# Residue replacements in an antibody Fv against yeast STE50

The target was the STE50 protein of Saccharomyces cerevisiae, modelled with this sequence: GSHMNNEDFSQWSVDDVITWCISTLEVEETDPLCQRLRENDIVGDLLPELCLQDCQDLCDGDLNKAIKFKILINKMRDSKLEWKD

The starting antibody Fv, numbered sequentially along its heavy (H:) and light (L:) chains, was: VH: EVQLVESGGGLVQPGGSLRLSCAASGFTFDDSVMHWVRQAPGKGLEWVASIYPQYGATSYADSVKGRFTISADTSKNTAYLQMNSLRAEDTAVYYCARQSGSYDSGSDTVVVRLDYWGQGTLVTVSS VL: DIQMTQSPSSLSASVGDRVTITCRASQSISSSLAWYQQKPGKAPKLLIYSASSLQSGVPSRFSGSRSGTDFTLTISSLQPEDFATYYCQQTHSDPWTFGQGTKVEIK

All structures and binding outcomes described here were predicted by computation, and none was measured.

## CDR-H3 and the target helix around I71

The first step, H:G101→F in CDR-H3, produced a predicted gain. Glycine had made no steady contact with the target, whereas the phenylalanine ring lay against the target's I67 and I71. These isoleucines sat one turn apart on a helix, and covering their nonpolar surface was the likely benefit. The variant became the parent sequence, the design on which further replacements were made and against which they were judged.

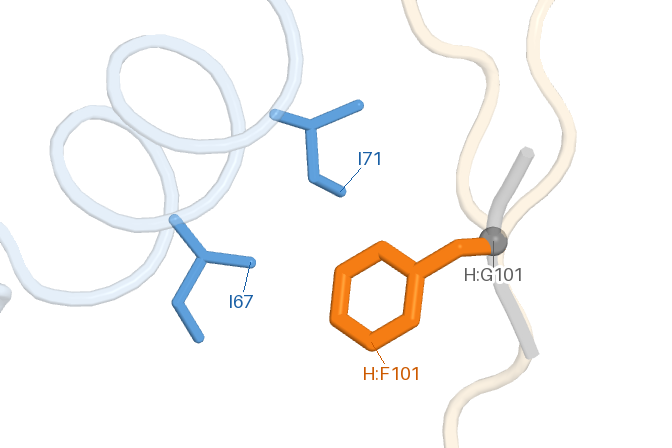
H:G101→F is shown with target I67 and I71, with the old side chain in gray, the new one in orange and target residues in blue. Here and below, any dashes link polar atoms that lie close in one sampled model; only those that persist from model to model count as bonds in the text.

At the same position, H:F101→H left predicted binding about the same. Histidine kept the contact with target I71 but gave up the one with I67. A smaller, more polar ring apparently served about as well, which suggested that reaching I71 mattered more. The parent sequence kept phenylalanine.

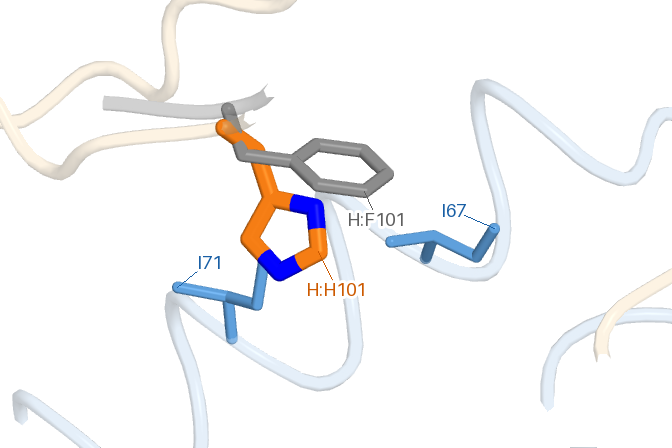
H:F101→H is shown beside target I67 and I71.

Further along CDR-H3, H:V110→A brought a predicted loss and was set aside. Alanine still met the target's K68, I71 and L72, as valine had, but neighboring H:T109 no longer rested against target T24. The smaller side chain probably filled the site less completely and gave the adjoining loop less support.

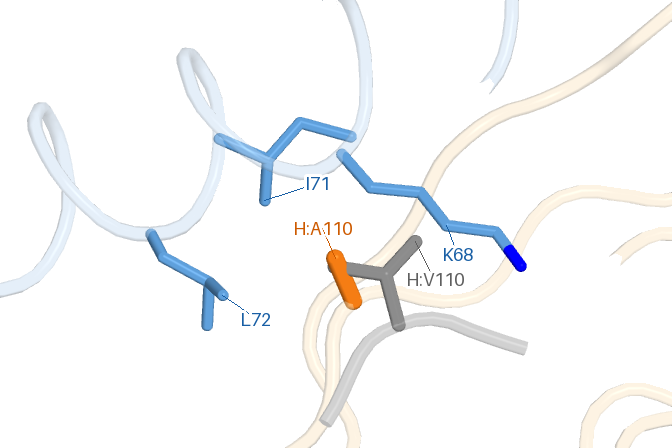
H:V110→A appears with target K68, I71 and L72.

## Contacts around target E26 and K75

In CDR-L1, the replacement L:S30→D led to a predicted loss. Serine had lain against E26, in a target loop, and formed a hydrogen bond with it. Aspartate remained in contact but lost that bond and put its negative charge beside the glutamate's. Exchanging a hydrogen bond for repulsion was the likely cost, and serine stayed.

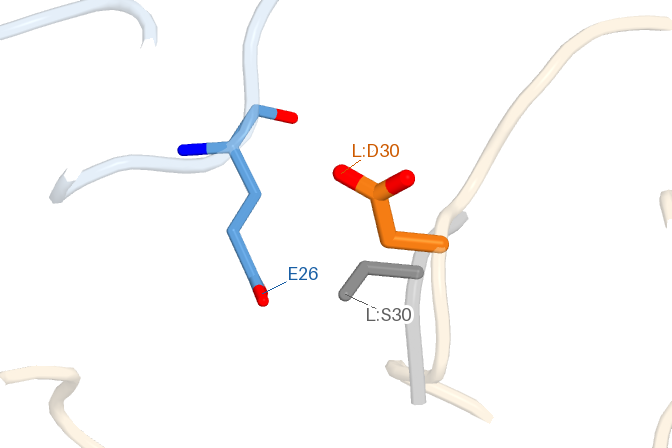
L:S30→D is shown next to target E26.

The next step, H:Y103→P in CDR-H3, gave a predicted loss. Tyrosine had leaned on the target's L72 and K75, while proline only grazed K75. An aromatic ring can cover both a leucine and the hydrocarbon stem of a lysine, and proline probably lacked the reach to do so. Its constrained backbone may also have altered the loop. Tyrosine was retained.

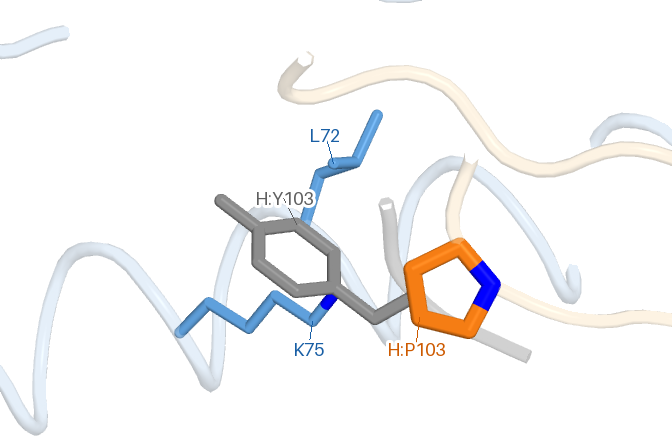
H:Y103→P is drawn with target L72 and K75.

## The heavy chain along target L52 to K68

With H:S50→Q in CDR-H2, the prediction hardly moved. Serine had only brushed target L63, and the longer glutamine settled against it. H:A57 also came into fuller contact with that leucine, but H:S59 lost its own. Contact around L63 seemed to have been redistributed with little net benefit, and the parent sequence was unchanged.

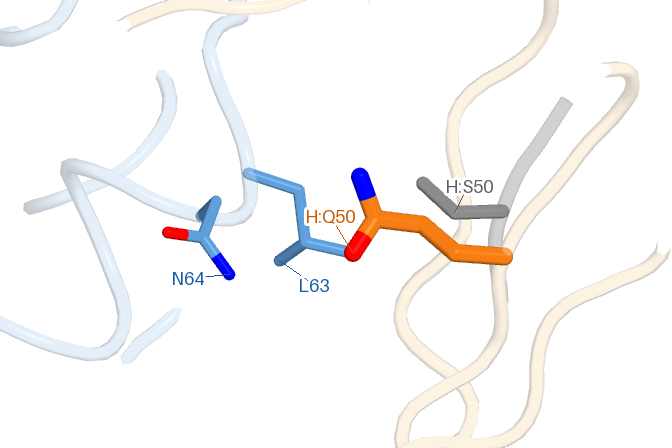
H:S50→Q is shown near target L63 and N64.

The replacement H:V112→K in CDR-H3 caused a large predicted loss and was discarded. Valine had sat against target K68. The lysine variant could not be placed reliably on the target, so its contacts were unknown. A plausible explanation was that a long, positively charged side chain fitted poorly where a compact, nonpolar one had met the target's own lysine.

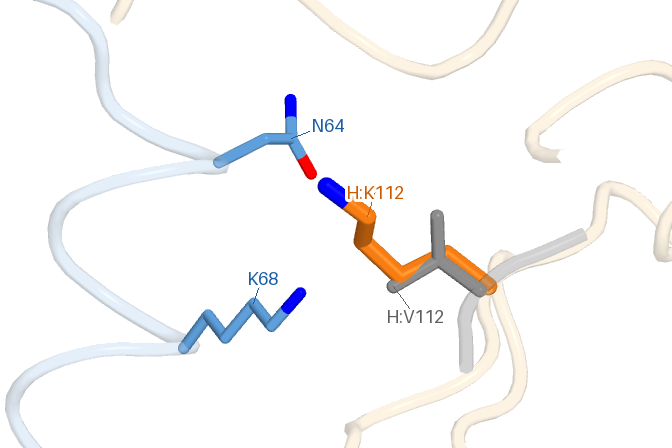
H:V112→K appears with target N64 and K68.

Back in CDR-H2, H:A57→G yielded a predicted gain. Alanine had made only glancing contact with target L52, Q56 and L63, and glycine remained marginally in touch with Q56 and L63. The larger change lay nearby: H:Y55 now rested against target Q53 and formed hydrogen bonds with Q53 and Q56, although H:S59 lost its contact with L63.

Removing the methyl group, or freeing the backbone, probably allowed the loop to present H:Y55 more favorably to these glutamines. The benefit thus appeared to come through a neighboring residue. Glycine joined H:F101 in the parent sequence.

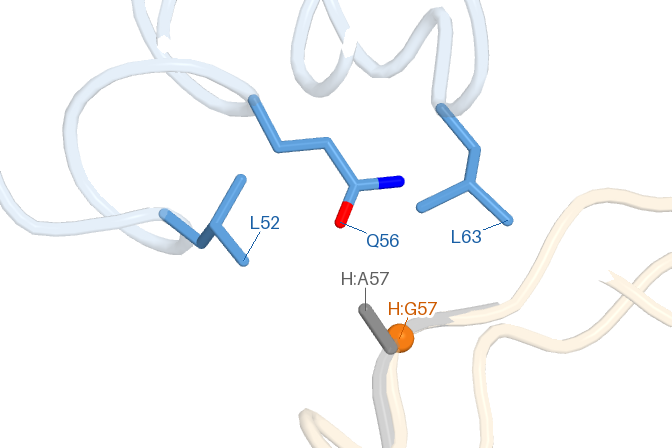
H:A57→G is shown with target L52, Q56 and L63.

## CDR-H3 at target K75 and CDR-L3 at target D62

The CDR-H3 replacement H:Y103→A resulted in a predicted loss. In place of tyrosine's contact with target L72 and K75, alanine merely skimmed I71 and K75, and H:T109 came away from target T24 and E26.

Other contacts formed: a backbone hydrogen bond from H:S107 to target K75, contact between H:D108 and target T24, and a hydrogen bond from L:S93 to target K65. These evidently did not compensate. As with proline, removal of the ring was the likely cause, and tyrosine stayed.

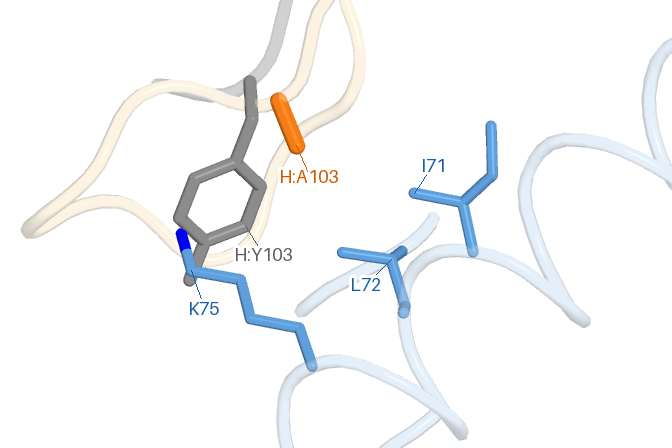
H:Y103→A is drawn beside target I71, L72 and K75.

In CDR-L3, L:D94→K produced a large predicted loss. Aspartate had lain against target D62, bonded to it through its own backbone, and formed a hydrogen bond with the backbone of target L63. The two aspartates carried like charges, so lysine might have been expected to help, yet the variant had no dependable modelled position on the target. The short side chain's fit and hydrogen bonding may have outweighed the repulsion. The replacement was rejected.

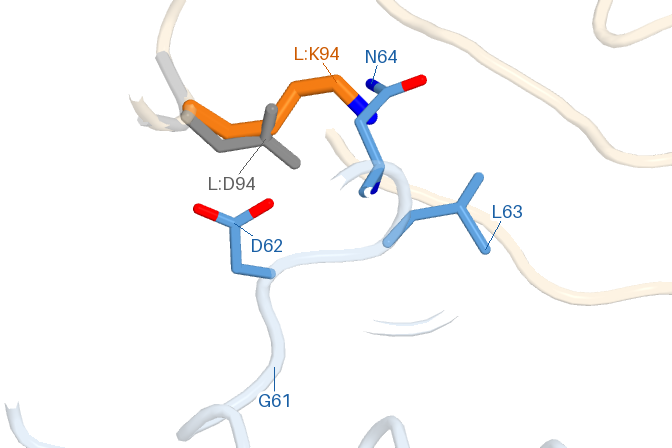
The L:D94→K variant is laid onto the parent sequence's pose, with target G61, D62, L63 and N64.

The step H:Y103→F in CDR-H3 was neutral in the prediction. Phenylalanine lay against target L72 and K75 just as tyrosine had. Taken with the losses for proline and alanine, this suggested that the aromatic ring did the useful work and that the hydroxyl was dispensable. With no advantage to the change, the parent sequence kept tyrosine.

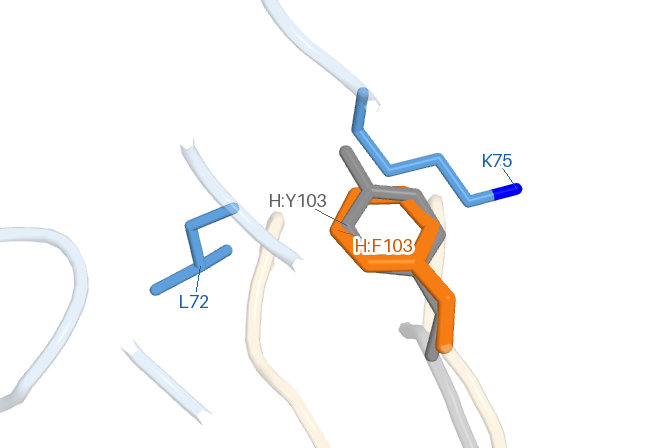
H:Y103→F appears against target L72 and K75.

## CDR-L3 and CDR-H2 along target Q56 to K68

Making L:T91→S in CDR-L3 gave neither a predicted gain nor a loss. Threonine had been only faintly in contact with target K68, whereas serine formed a backbone hydrogen bond to it. The added bond brought no evident advantage, and threonine's methyl group seemed to matter little. The replacement was not carried forward.

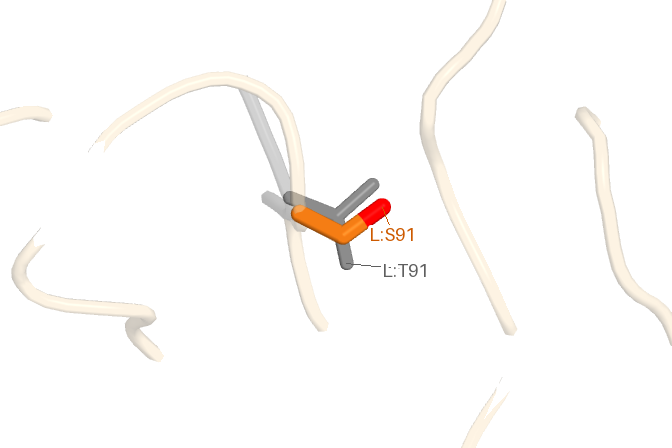
L:T91→S is shown with no target residue close enough to be drawn.

For H:T58→I in CDR-H2, the outcome was a predicted loss. Both residues made the same backbone hydrogen bond to target Q56, so the contacts did not explain the difference. Threonine's smaller, polar side chain may have suited the loop's own structure better, and it remained in the parent sequence.

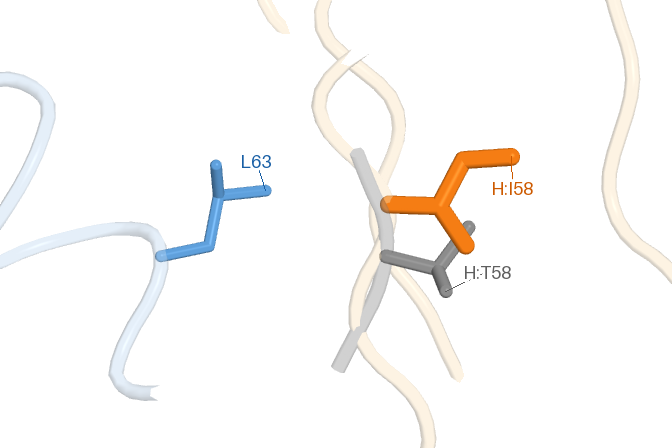
H:T58→I is drawn with target L63.

The CDR-L3 replacement L:D94→R incurred a large predicted loss and was dropped. No trustworthy arrangement of the complex emerged to compare with aspartate's hydrogen bonds to target D62 and the L63 backbone. Arginine, like lysine, is long and positively charged, and its side chain cannot accept a hydrogen bond as aspartate's can. The matching outcomes suggested a need for a short acceptor here, although they did not separate the effects of size and charge.

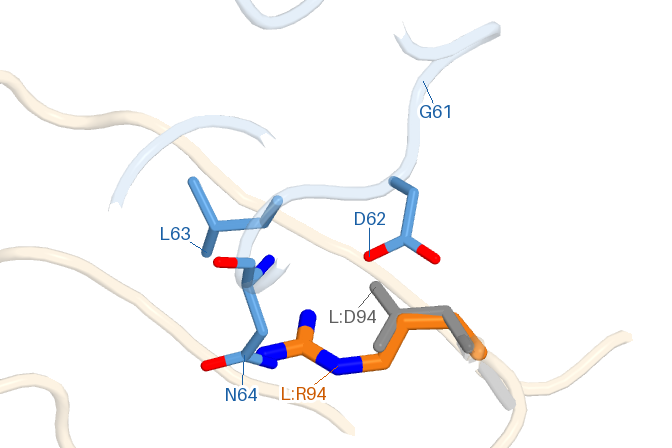
The L:D94→R variant is superimposed on the parent sequence's pose, with target G61, D62, L63 and N64.

One position earlier, L:S93→T made no appreciable difference to predicted binding. Serine and threonine both lay at the fringe of target D62 and K65. The extra methyl group apparently found room without adding useful contact, and serine was kept.

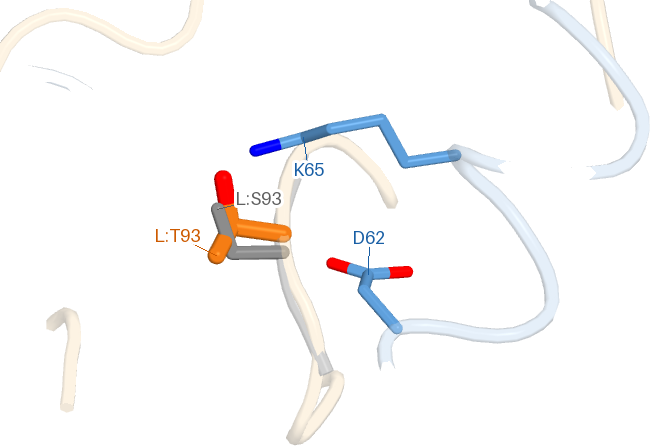
L:S93→T is shown near target D62 and K65.

In the same loop, L:T91→E left the prediction essentially level. Threonine's slight contact with target K68 gave way to a backbone hydrogen bond with target N64. No salt bridge to the lysine appeared despite the new negative charge. Since serine had also been neutral, the position seemed tolerant of different polar side chains. Threonine stayed.

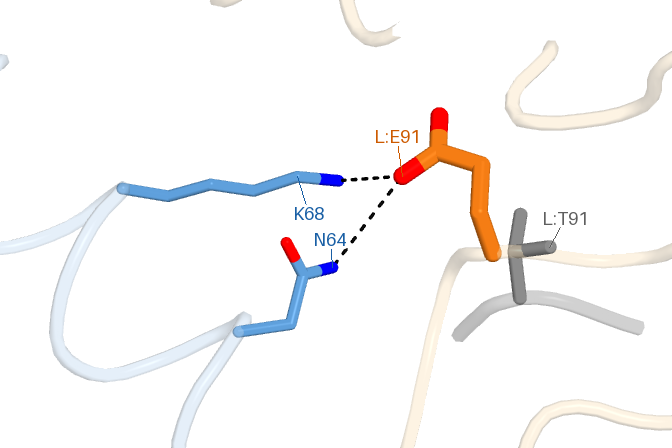
L:T91→E appears with target N64 and K68.

## The middle of CDR-H3

After H:S102→Y, predicted binding was much as before. Neither serine nor tyrosine made a steady contact with the target. Although the position lay between H:F101 and H:Y103, both of which reached the target, its side chain probably pointed elsewhere. The parent sequence retained serine.

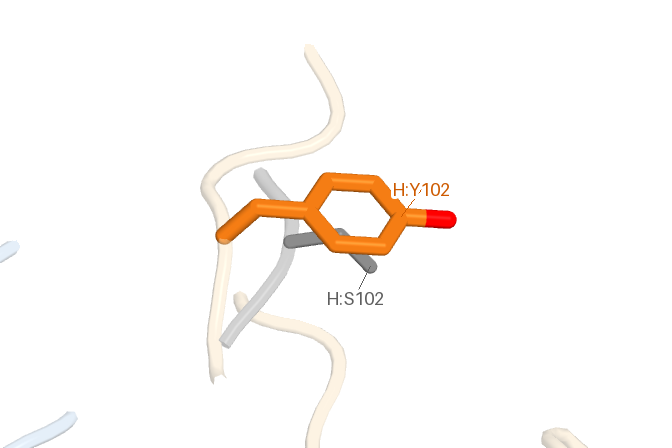
H:S102→Y is shown without target residues, none being near enough to draw.

The replacement H:D108→F registered no clear predicted change and was not adopted. Aspartate had only brushed target T24 and L72, whereas phenylalanine nestled among the target's W20, T24, L72, K75 and M76. This largely nonpolar patch was chemically suited to a ring, so the contacts alone did not account for the result. A broader contact surface was not enough to improve the prediction.

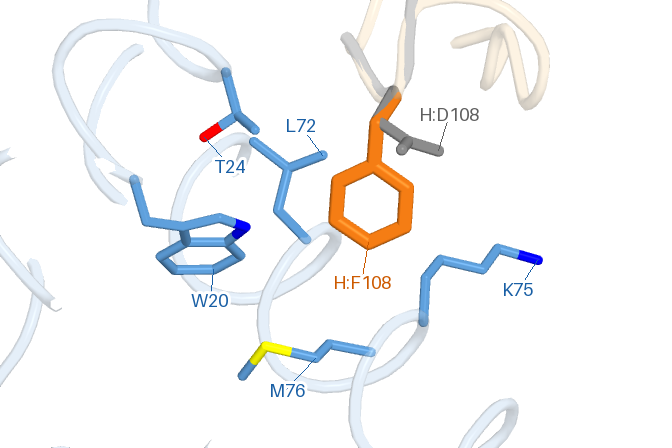
H:D108→F is drawn among target W20, T24, L72, K75 and M76.

## The interface as a whole

The best design carried H:G101→F and H:A57→G. It showed a large predicted gain over the starting Fv, and its interface was modelled with confidence.

Its sequence was: VH: EVQLVESGGGLVQPGGSLRLSCAASGFTFDDSVMHWVRQAPGKGLEWVASIYPQYGGTSYADSVKGRFTISADTSKNTAYLQMNSLRAEDTAVYYCARQSFSYDSGSDTVVVRLDYWGQGTLVTVSS VL: DIQMTQSPSSLSASVGDRVTITCRASQSISSSLAWYQQKPGKAPKLLIYSASSLQSGVPSRFSGSRSGTDFTLTISSLQPEDFATYYCQQTHSDPWTFGQGTKVEIK

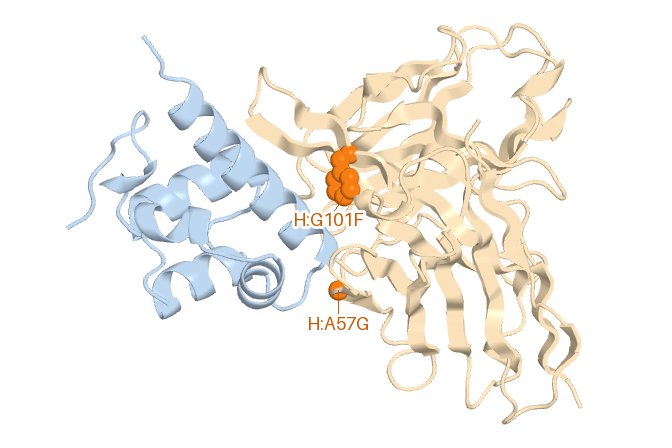
The whole final complex is shown with the target in pale blue, the binder in pale orange and the side chains that differ from the start as orange spheres.

The predictions favored a binder that covered the target's helical face from I67 to K75 with aromatic and nonpolar side chains. This meant a ring at H:101, either phenylalanine or histidine, reaching I71, and tyrosine or phenylalanine at H:103 over L72 and K75. Valine suited H:110, against K68, I71 and L72, and H:112, against K68. In CDR-H2, glycine was favored at H:57, with H:Y55 hydrogen bonded to target Q53 and Q56 and threonine kept at H:58.

In the light chain, the predictions preferred short hydrogen-bonding residues: serine at L:30 beside target E26, and aspartate at L:94 against target D62 and the L63 backbone. The modelled interface also included H:Y52 on target L52 and I67, H:T109 on target T24 and E26, and H:Q99 and L:W96 at target N64, though none of these was varied.

The predictions weighed most heavily against long, positively charged side chains at L:94 and H:112. They also disfavored a negative charge at L:30, removal of the aromatic ring at H:103, alanine at H:110 and isoleucine at H:58. Extra bulk at H:50, H:102 or H:108 was tolerated but offered no predicted gain.